# Fitting an antibody to an acyl carrier protein

A site made of helices and a protruding tail poses two chemical problems. Helices use most of their backbone hydrogen bonds internally, so a binder must recognize them largely through their side chains. A tail exposes backbone groups, which need new partners once they are taken out of water. The acyl carrier protein from Cytophagales presented both problems to an antibody Fv.

Target sequence: MIVTNKAIEKEVIRIISRTKEIKPTRLQAEARLSQDFGFDTLDLVDIILELEKNFGITIPDEVPINTVGDFIDYVASNTMRAAC

Starting antibody: VH: QVQLVESGGGVVQPGRSLRLSCAASGFTSSNDVMHWVRQAPGKGLEWVAVIWPKYGATSYIESVKGRFTISRDNSKNTLYLQMNSLRVEDTAVYYCALVILGVEKQSSNWGQGTLVTVSS VL: DVVMTQSPLSLAVTLGQPASISCRSTQSLVSKYGISYVNWFQQRPGQSPRRLIYKVSILDSGVPDRFSGSESGTDFTLKISRVEAEDVGLYYCMQGGELQPTFGQGTKVEIK

All structures and effects on binding here were judged from a computer model of the interface, and none was measured.

Antibody residues carry H: for the heavy chain or L: for the light chain and are numbered sequentially along each. Target residues have no prefix. Each round added mutations to the parent, the best design up to that point, and was compared with it.

In the starting model, H:H35, H:Q106, L:N39, L:R51 and L:G97 hydrogen-bonded to the target's last residues, R81 through C84. The heavy chain also reached E52, N54 and F55, while the first light-chain loop, CDR-L1, lay against V63, Y74 and N78.

## Round 1: H:W52R, H:G102S and L:Y33F

H:W52 in CDR-H2 rested against T79 and M80, H:G102 in CDR-H3 grazed G56, and L:Y33 in CDR-L1 lay against V63 and Y74. They became arginine, serine and phenylalanine, respectively.

Predicted affinity fell sharply. The variant could not be placed reliably, so its contacts were unknown. Putting a charge where a broad ring had covered methionine was the most drastic change and a plausible cause, but the mutations were not separated.

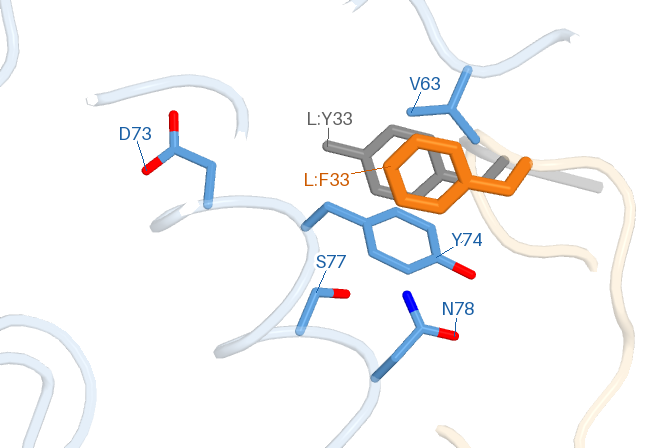
L:Y33F is laid onto the parent's pose near V63, D73, Y74, S77 and N78, with the old side chain gray, the new one orange and target residues blue. Each close-up shows one of several predicted models, with close polar atoms joined by dashes; the text follows the consensus of the predictions, so the two can differ.

## Round 2: H:L101K, L:Y33N and L:L99V

H:L101 in CDR-H3 made glancing contact with F55, G56, A82 and A83, and L:L99 in CDR-L3 just reached M1. They became lysine and valine, while the L:Y33 ring over V63 and Y74 gave way to asparagine.

The modelled interaction became much weaker, with no dependable pose. A small amide may have been a poor substitute for the ring, or lysine may have been costly to bury among uncharged neighbours.

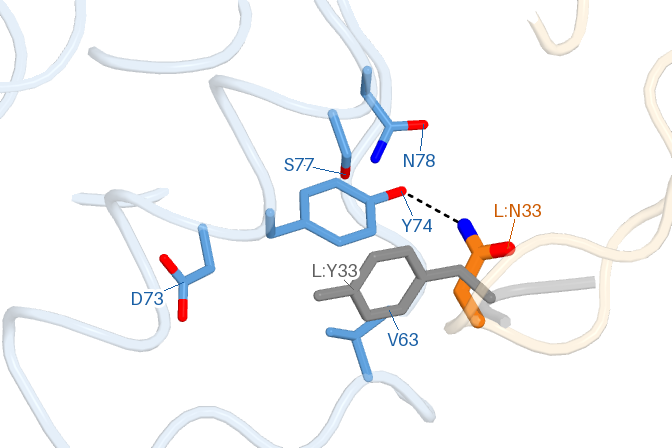
L:Y33N is shown with target residues V63, D73, Y74, S77 and N78.

## Round 3: H:G102Y and L:S31W

Aromatic side chains replaced two small residues. H:G102 had only brushed G56, and L:S31 in CDR-L1 had sat at the fringe of R81.

Predicted affinity fell. The bound arrangement was uncertain, so crowding by one or both rings was only a possible explanation. A light contact does not necessarily mean that there is room to fill.

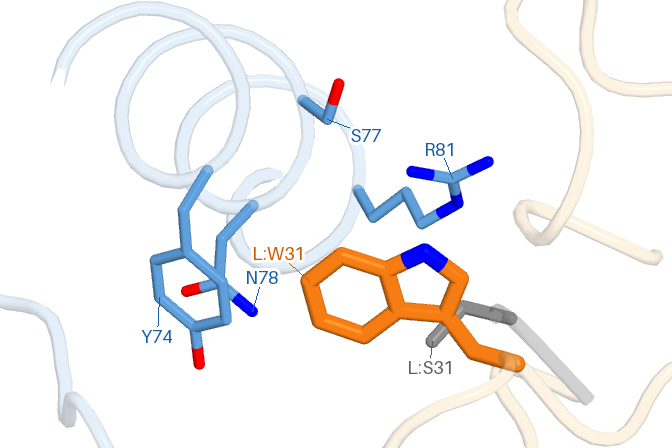
L:S31W is shown with target residues Y74, S77, N78 and R81.

## Round 4: H:Y55P and L:S31T

H:Y55 in CDR-H2, which leaned on E11 and F55, became proline. L:S31, at the edge of R81, gained a methyl group as threonine.

The pair weakened the modelled interaction and left no trustworthy pose. Proline removes the aromatic surface and restricts the backbone, making it the likelier cause, though threonine could have contributed.

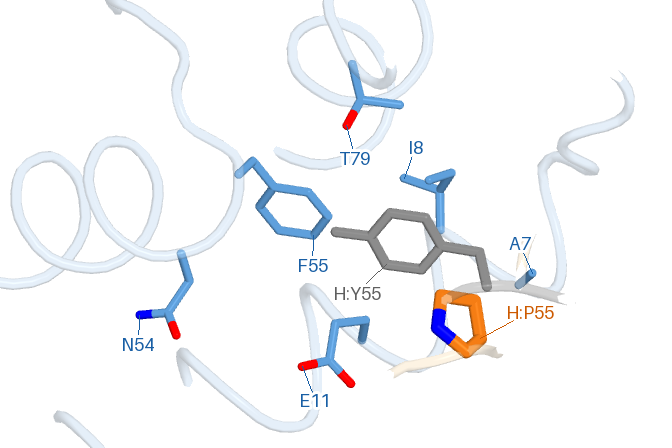
H:Y55P is shown with target residues A7, I8, E11, N54, F55 and T79.

## Round 5: L:N39D and L:G97D

L:N39 in CDR-L1 hydrogen-bonded to the backbone of C84, and the backbone of L:G97 in CDR-L3 bonded to R81. Both became aspartate.

A large fall in predicted affinity followed, and the starting design remained the parent. No new contacts could be assigned. Unlike asparagine, a charged aspartate side chain cannot donate a hydrogen bond, and added carboxylates may have been poorly matched to the tail's backbone oxygens.

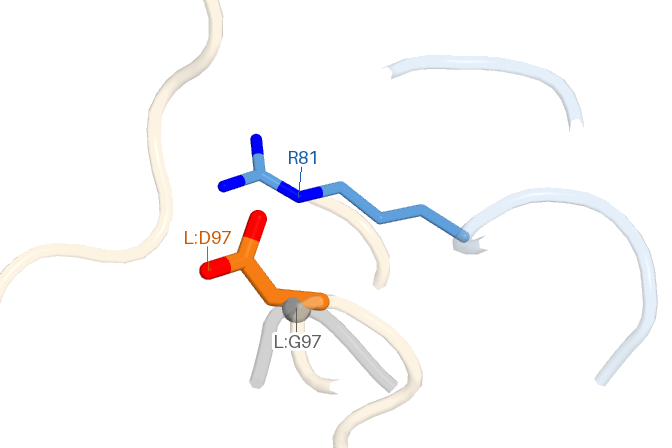
L:G97D is laid onto the parent's pose beside target residue R81.

## Round 6: H:G102S, L:S31D and L:I35Q

Each of these positions made only marginal contact: H:G102 with G56, L:S31 with R81, and L:I35 in CDR-L1 with Y74 and N78.

Predicted affinity rose, and the variant became the parent. L:D31 formed a salt bridge with R81, and L:Q35 hydrogen-bonded to Y74 and N78. H:S102 still only grazed G56, while H:W52 lost its contact with T79. The light-chain mutations offered the readiest explanation, because they gave polar target groups complementary partners, but none of the three was tested alone.

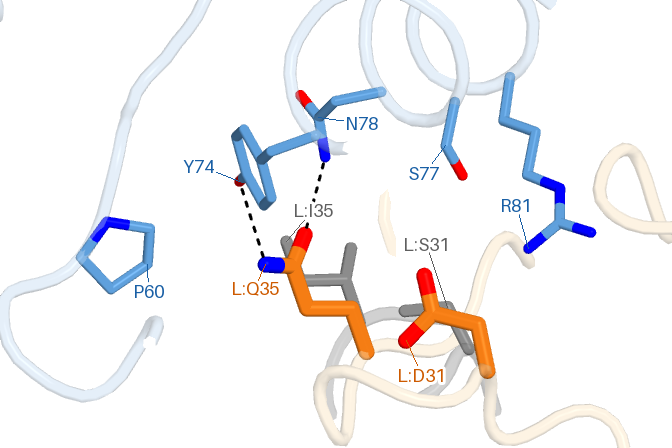
L:I35Q and L:S31D are shown with target residues P60, Y74, S77, N78 and R81.

## Round 7: H:Q106F and L:D31E

H:Q106 in CDR-H3, hydrogen-bonded to the backbone of A82, became phenylalanine. L:D31, the salt-bridge partner of R81, was lengthened to glutamate.

The modelled interaction weakened greatly, and the complex could not be placed with confidence. A phenyl ring cannot reproduce the glutamine's hydrogen bond, and the longer acid may have met R81 less well. Either could have accounted for the loss.

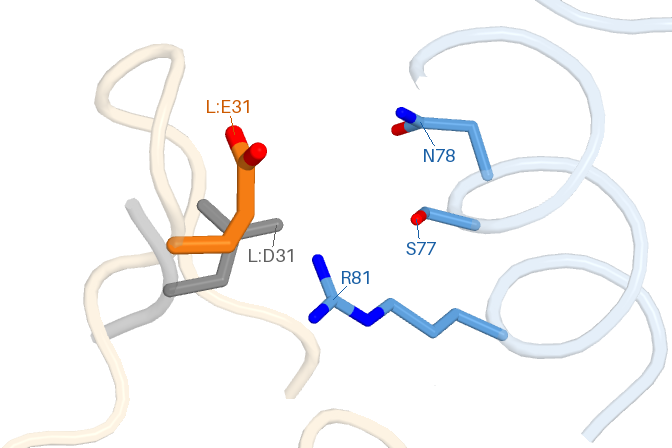
L:D31E is shown with target residues S77, N78 and R81.

## Round 8: H:Y55F, H:V103I and L:D31G

In this parent, H:Y55 lay against A7, I8 and F55, H:V103 in CDR-H3 touched E52 and G56, and L:D31 paired with R81. The mutations removed a hydroxyl, added a carbon and deleted the acidic side chain, respectively.

Predicted affinity dropped steeply, with no reliable structure to inspect. Glycine could not supply the salt bridge, which seemed the simplest explanation, although the two conservative mutations were not ruled out.

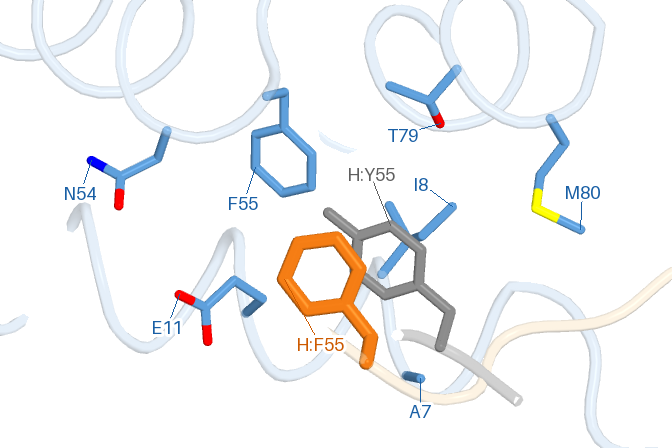
H:Y55F is shown with target residues A7, I8, E11, N54, F55, T79 and M80.

## Round 9: H:L101I and L:G97D

H:L101, now seated against G56 and A83, became its isomer isoleucine. L:G97, whose backbone bonded to R81, became aspartate.

The modelled interaction got weaker. Both new residues kept those contacts, but H:V103 exchanged contact with G56 for K53, and L:Q35 lost its hydrogen bond to N78. The cost may therefore have come from small shifts elsewhere in the interface. The new aspartate made no salt bridge, despite lying beside arginine.

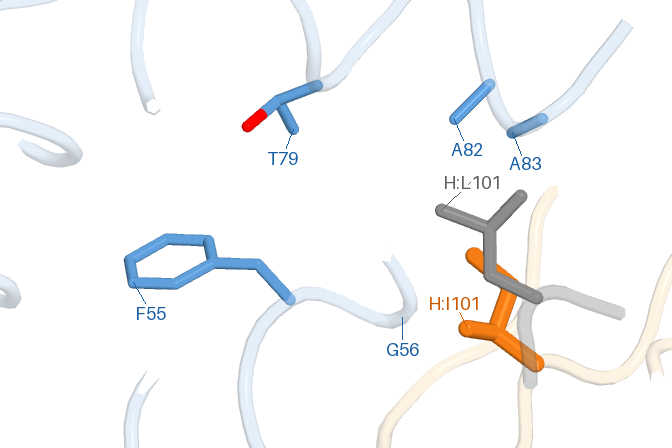
H:L101I is shown with target residues F55, G56, T79, A82 and A83.

## Round 10: L:Y37F

L:Y37 in CDR-L1 hydrogen-bonded to N78 and rested on R81 and A82. The mutation removed only its hydroxyl.

Predicted affinity rose, and L:F37 was carried forward. The ring stayed against R81 and A82 without the hydrogen bond. The gain belonged to this single mutation, yet the contacts did not explain it. Perhaps the bond had not repaid the cost of taking the hydroxyl out of water.

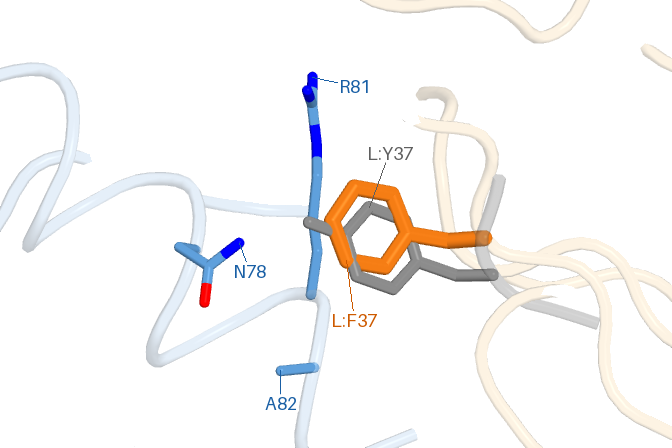
L:Y37F is shown with target residues N78, R81 and A82.

## Round 11: H:A57E and L:P101F

H:A57 in CDR-H2 was just within reach of N5 and M80, as L:P101 in CDR-L3 was of M1 and C84. Both received larger side chains.

Together they strengthened the modelled interaction, giving a new parent. H:E57 hydrogen-bonded to N5 and lay along M80, while L:F101 met I2 and A83. H:H35 traded its bond to the A83 backbone for bonds to those of A82 and C84, and H:L101 gained contact with T79. The pair probably helped by engaging both ends of the target chain more closely, though their separate shares were unknown.

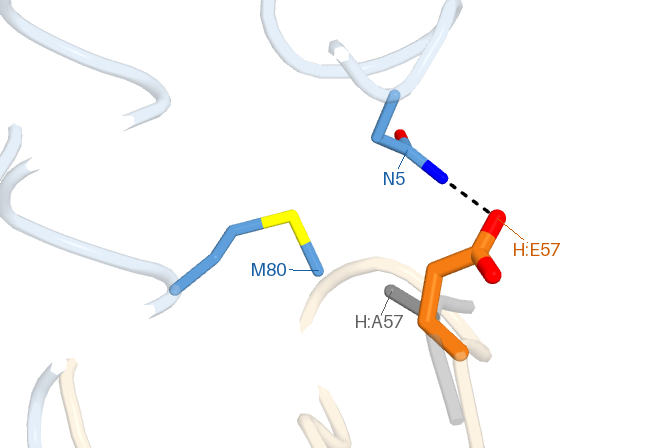
H:A57E is shown with target residues N5 and M80.

## Round 12: H:W52F and H:S102G

H:W52 now covered M80 and hydrogen-bonded to the backbone of T79, while H:S102 shared a backbone-to-backbone bond with G56. The first became phenylalanine and the second reverted to glycine.

Predicted affinity fell. H:F52 kept the M80 contact but lacked the bond to T79, H:G102 retained its bond with G56, and L:L99 lost contact with I2. This suggested a role for the indole NH of tryptophan, although a more flexible glycine loop could also have mattered.

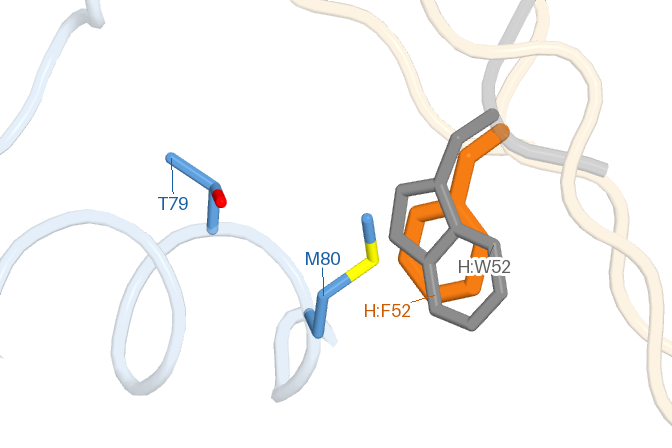
H:W52F is shown with target residues T79 and M80.

## Round 13: H:V103P

H:V103 sat against E52, and its backbone hydrogen-bonded to T58. Proline took its place.

The modelled interaction was essentially unchanged, so the parent kept valine. H:P103 preserved both contacts and also touched G56. The loop apparently accommodated proline without profiting from it.

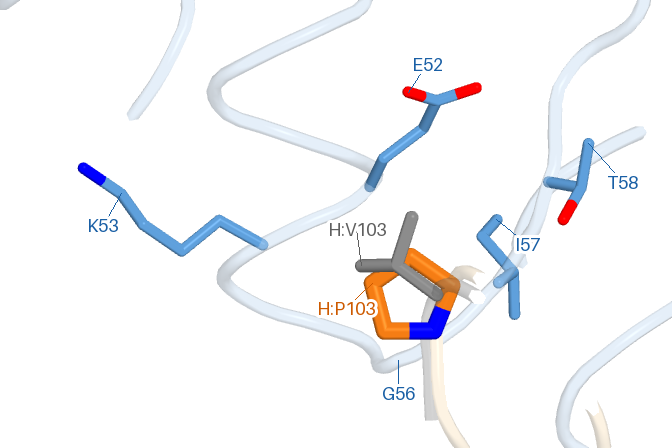
H:V103P is shown with target residues E52, K53, G56, I57 and T58.

## Round 14: L:Y33F and L:G96S

L:Y33 lay against V63, D73 and Y74 and hydrogen-bonded to the backbones of D70 and Y74. L:G96 in CDR-L3 skimmed I2, R81 and A83. They became phenylalanine and serine.

Predicted affinity rose, and both mutations entered the parent. L:F33 gave up the hydrogen bonds but contacted V63, P64, D70, D73 and Y74. L:S96 bonded to the R81 backbone and touched A83. Nearby, H:V37 and H:A97 reached C84 and L:F37 reached S77, while H:L101 lost A82, L:F101 lost A83, and L:N39 lost its bond to the A83 backbone.

Better seating of the ring, the new serine bond or both may have helped. L:Y33F had also been part of the large loss in round 1, a reminder that a group's outcome is not a verdict on each member.

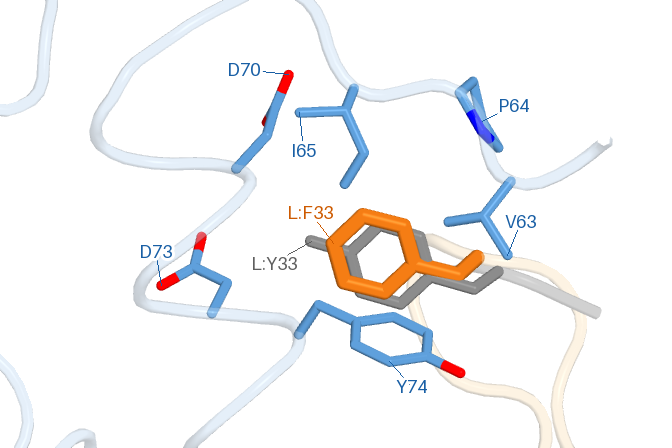
L:Y33F is shown with target residues V63, P64, I65, D70, D73 and Y74.

## Round 15: L:Q35E

L:Q35 rested on Y74 and hydrogen-bonded to N78. Glutamate offered a similar shape with a negative charge.

Predicted affinity held about level, and glutamine stayed. L:E35 kept both contacts and added a hydrogen bond to Y74, while L:F37 lost contact with S77. The added bond may have been offset by that loss or by the cost of partly burying a charge.

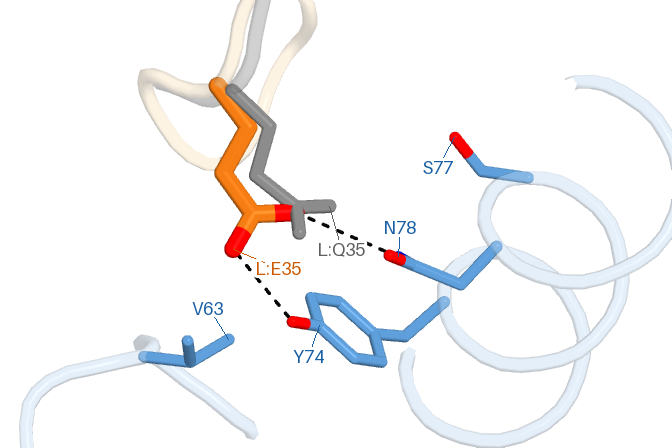
L:Q35E is shown with target residues V63, Y74, S77 and N78.

## The resulting antibody

The best design came from round 14: VH: QVQLVESGGGVVQPGRSLRLSCAASGFTSSNDVMHWVRQAPGKGLEWVAVIWPKYGETSYIESVKGRFTISRDNSKNTLYLQMNSLRVEDTAVYYCALVILSVEKQSSNWGQGTLVTVSS VL: DVVMTQSPLSLAVTLGQPASISCRSTQSLVDKFGQSFVNWFQQRPGQSPRRLIYKVSILDSGVPDRFSGSESGTDFTLKISRVEAEDVGLYYCMQSGELQFTFGQGTKVEIK

It carried H:A57E, H:G102S, L:S31D, L:Y33F, L:I35Q, L:Y37F, L:G96S and L:P101F. Its modelled interaction was far stronger than that of the starting antibody, and its interface was predicted with confidence.

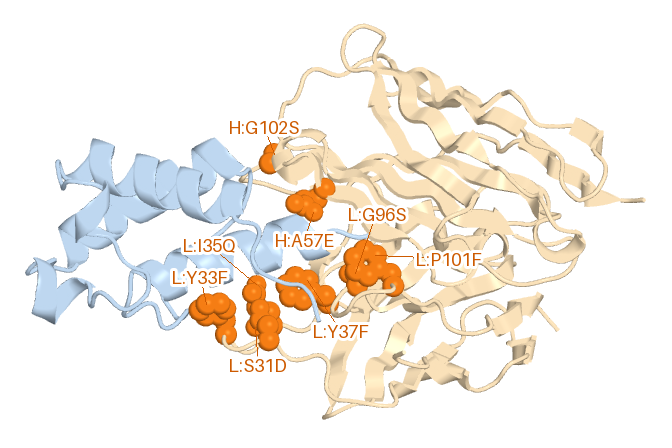
The whole final complex is shown with the target pale blue, the antibody pale orange and side chains that differ from the start as orange spheres.

## What this target wanted from a binder

The predictions favored a pocket that both enclosed the tail and satisfied its backbone. H:H35, H:S108, L:R51 and L:S96 supplied hydrogen bonds, while nonpolar residues including H:V37, H:V99, H:W110, L:F41 and L:M94 surrounded C84. Most of these were never varied, so their importance was inferred from the structure.

Along the helix from D70 to R81, the favored design placed a short acid, L:D31, opposite R81 and a base, L:K32, opposite D70 and D73. Glutamine and glutamate served about equally at L:35, facing Y74 and N78. Phenylalanine was favored at L:33 and L:37, with only the latter isolated as a gain.

Elsewhere, the predictions favored tryptophan at H:52 over T79 and M80, tyrosine at H:55 against F55, and leucine at H:101 and serine at H:102 beside G56. Valine or proline suited H:103. Near the start of the target chain, H:E57 provided a long polar side chain and L:F101 a nonpolar ring.

The combinations to avoid, on these predictions, included those that replaced H:W52 or L:D31, removed the aromatic ring at H:55 or L:33, put bulky rings at H:102, H:106 or L:31, or added charge beside the tail at H:101, L:39 or L:97. Each of these warnings came from mutations made in groups, so none established the cost of a single residue.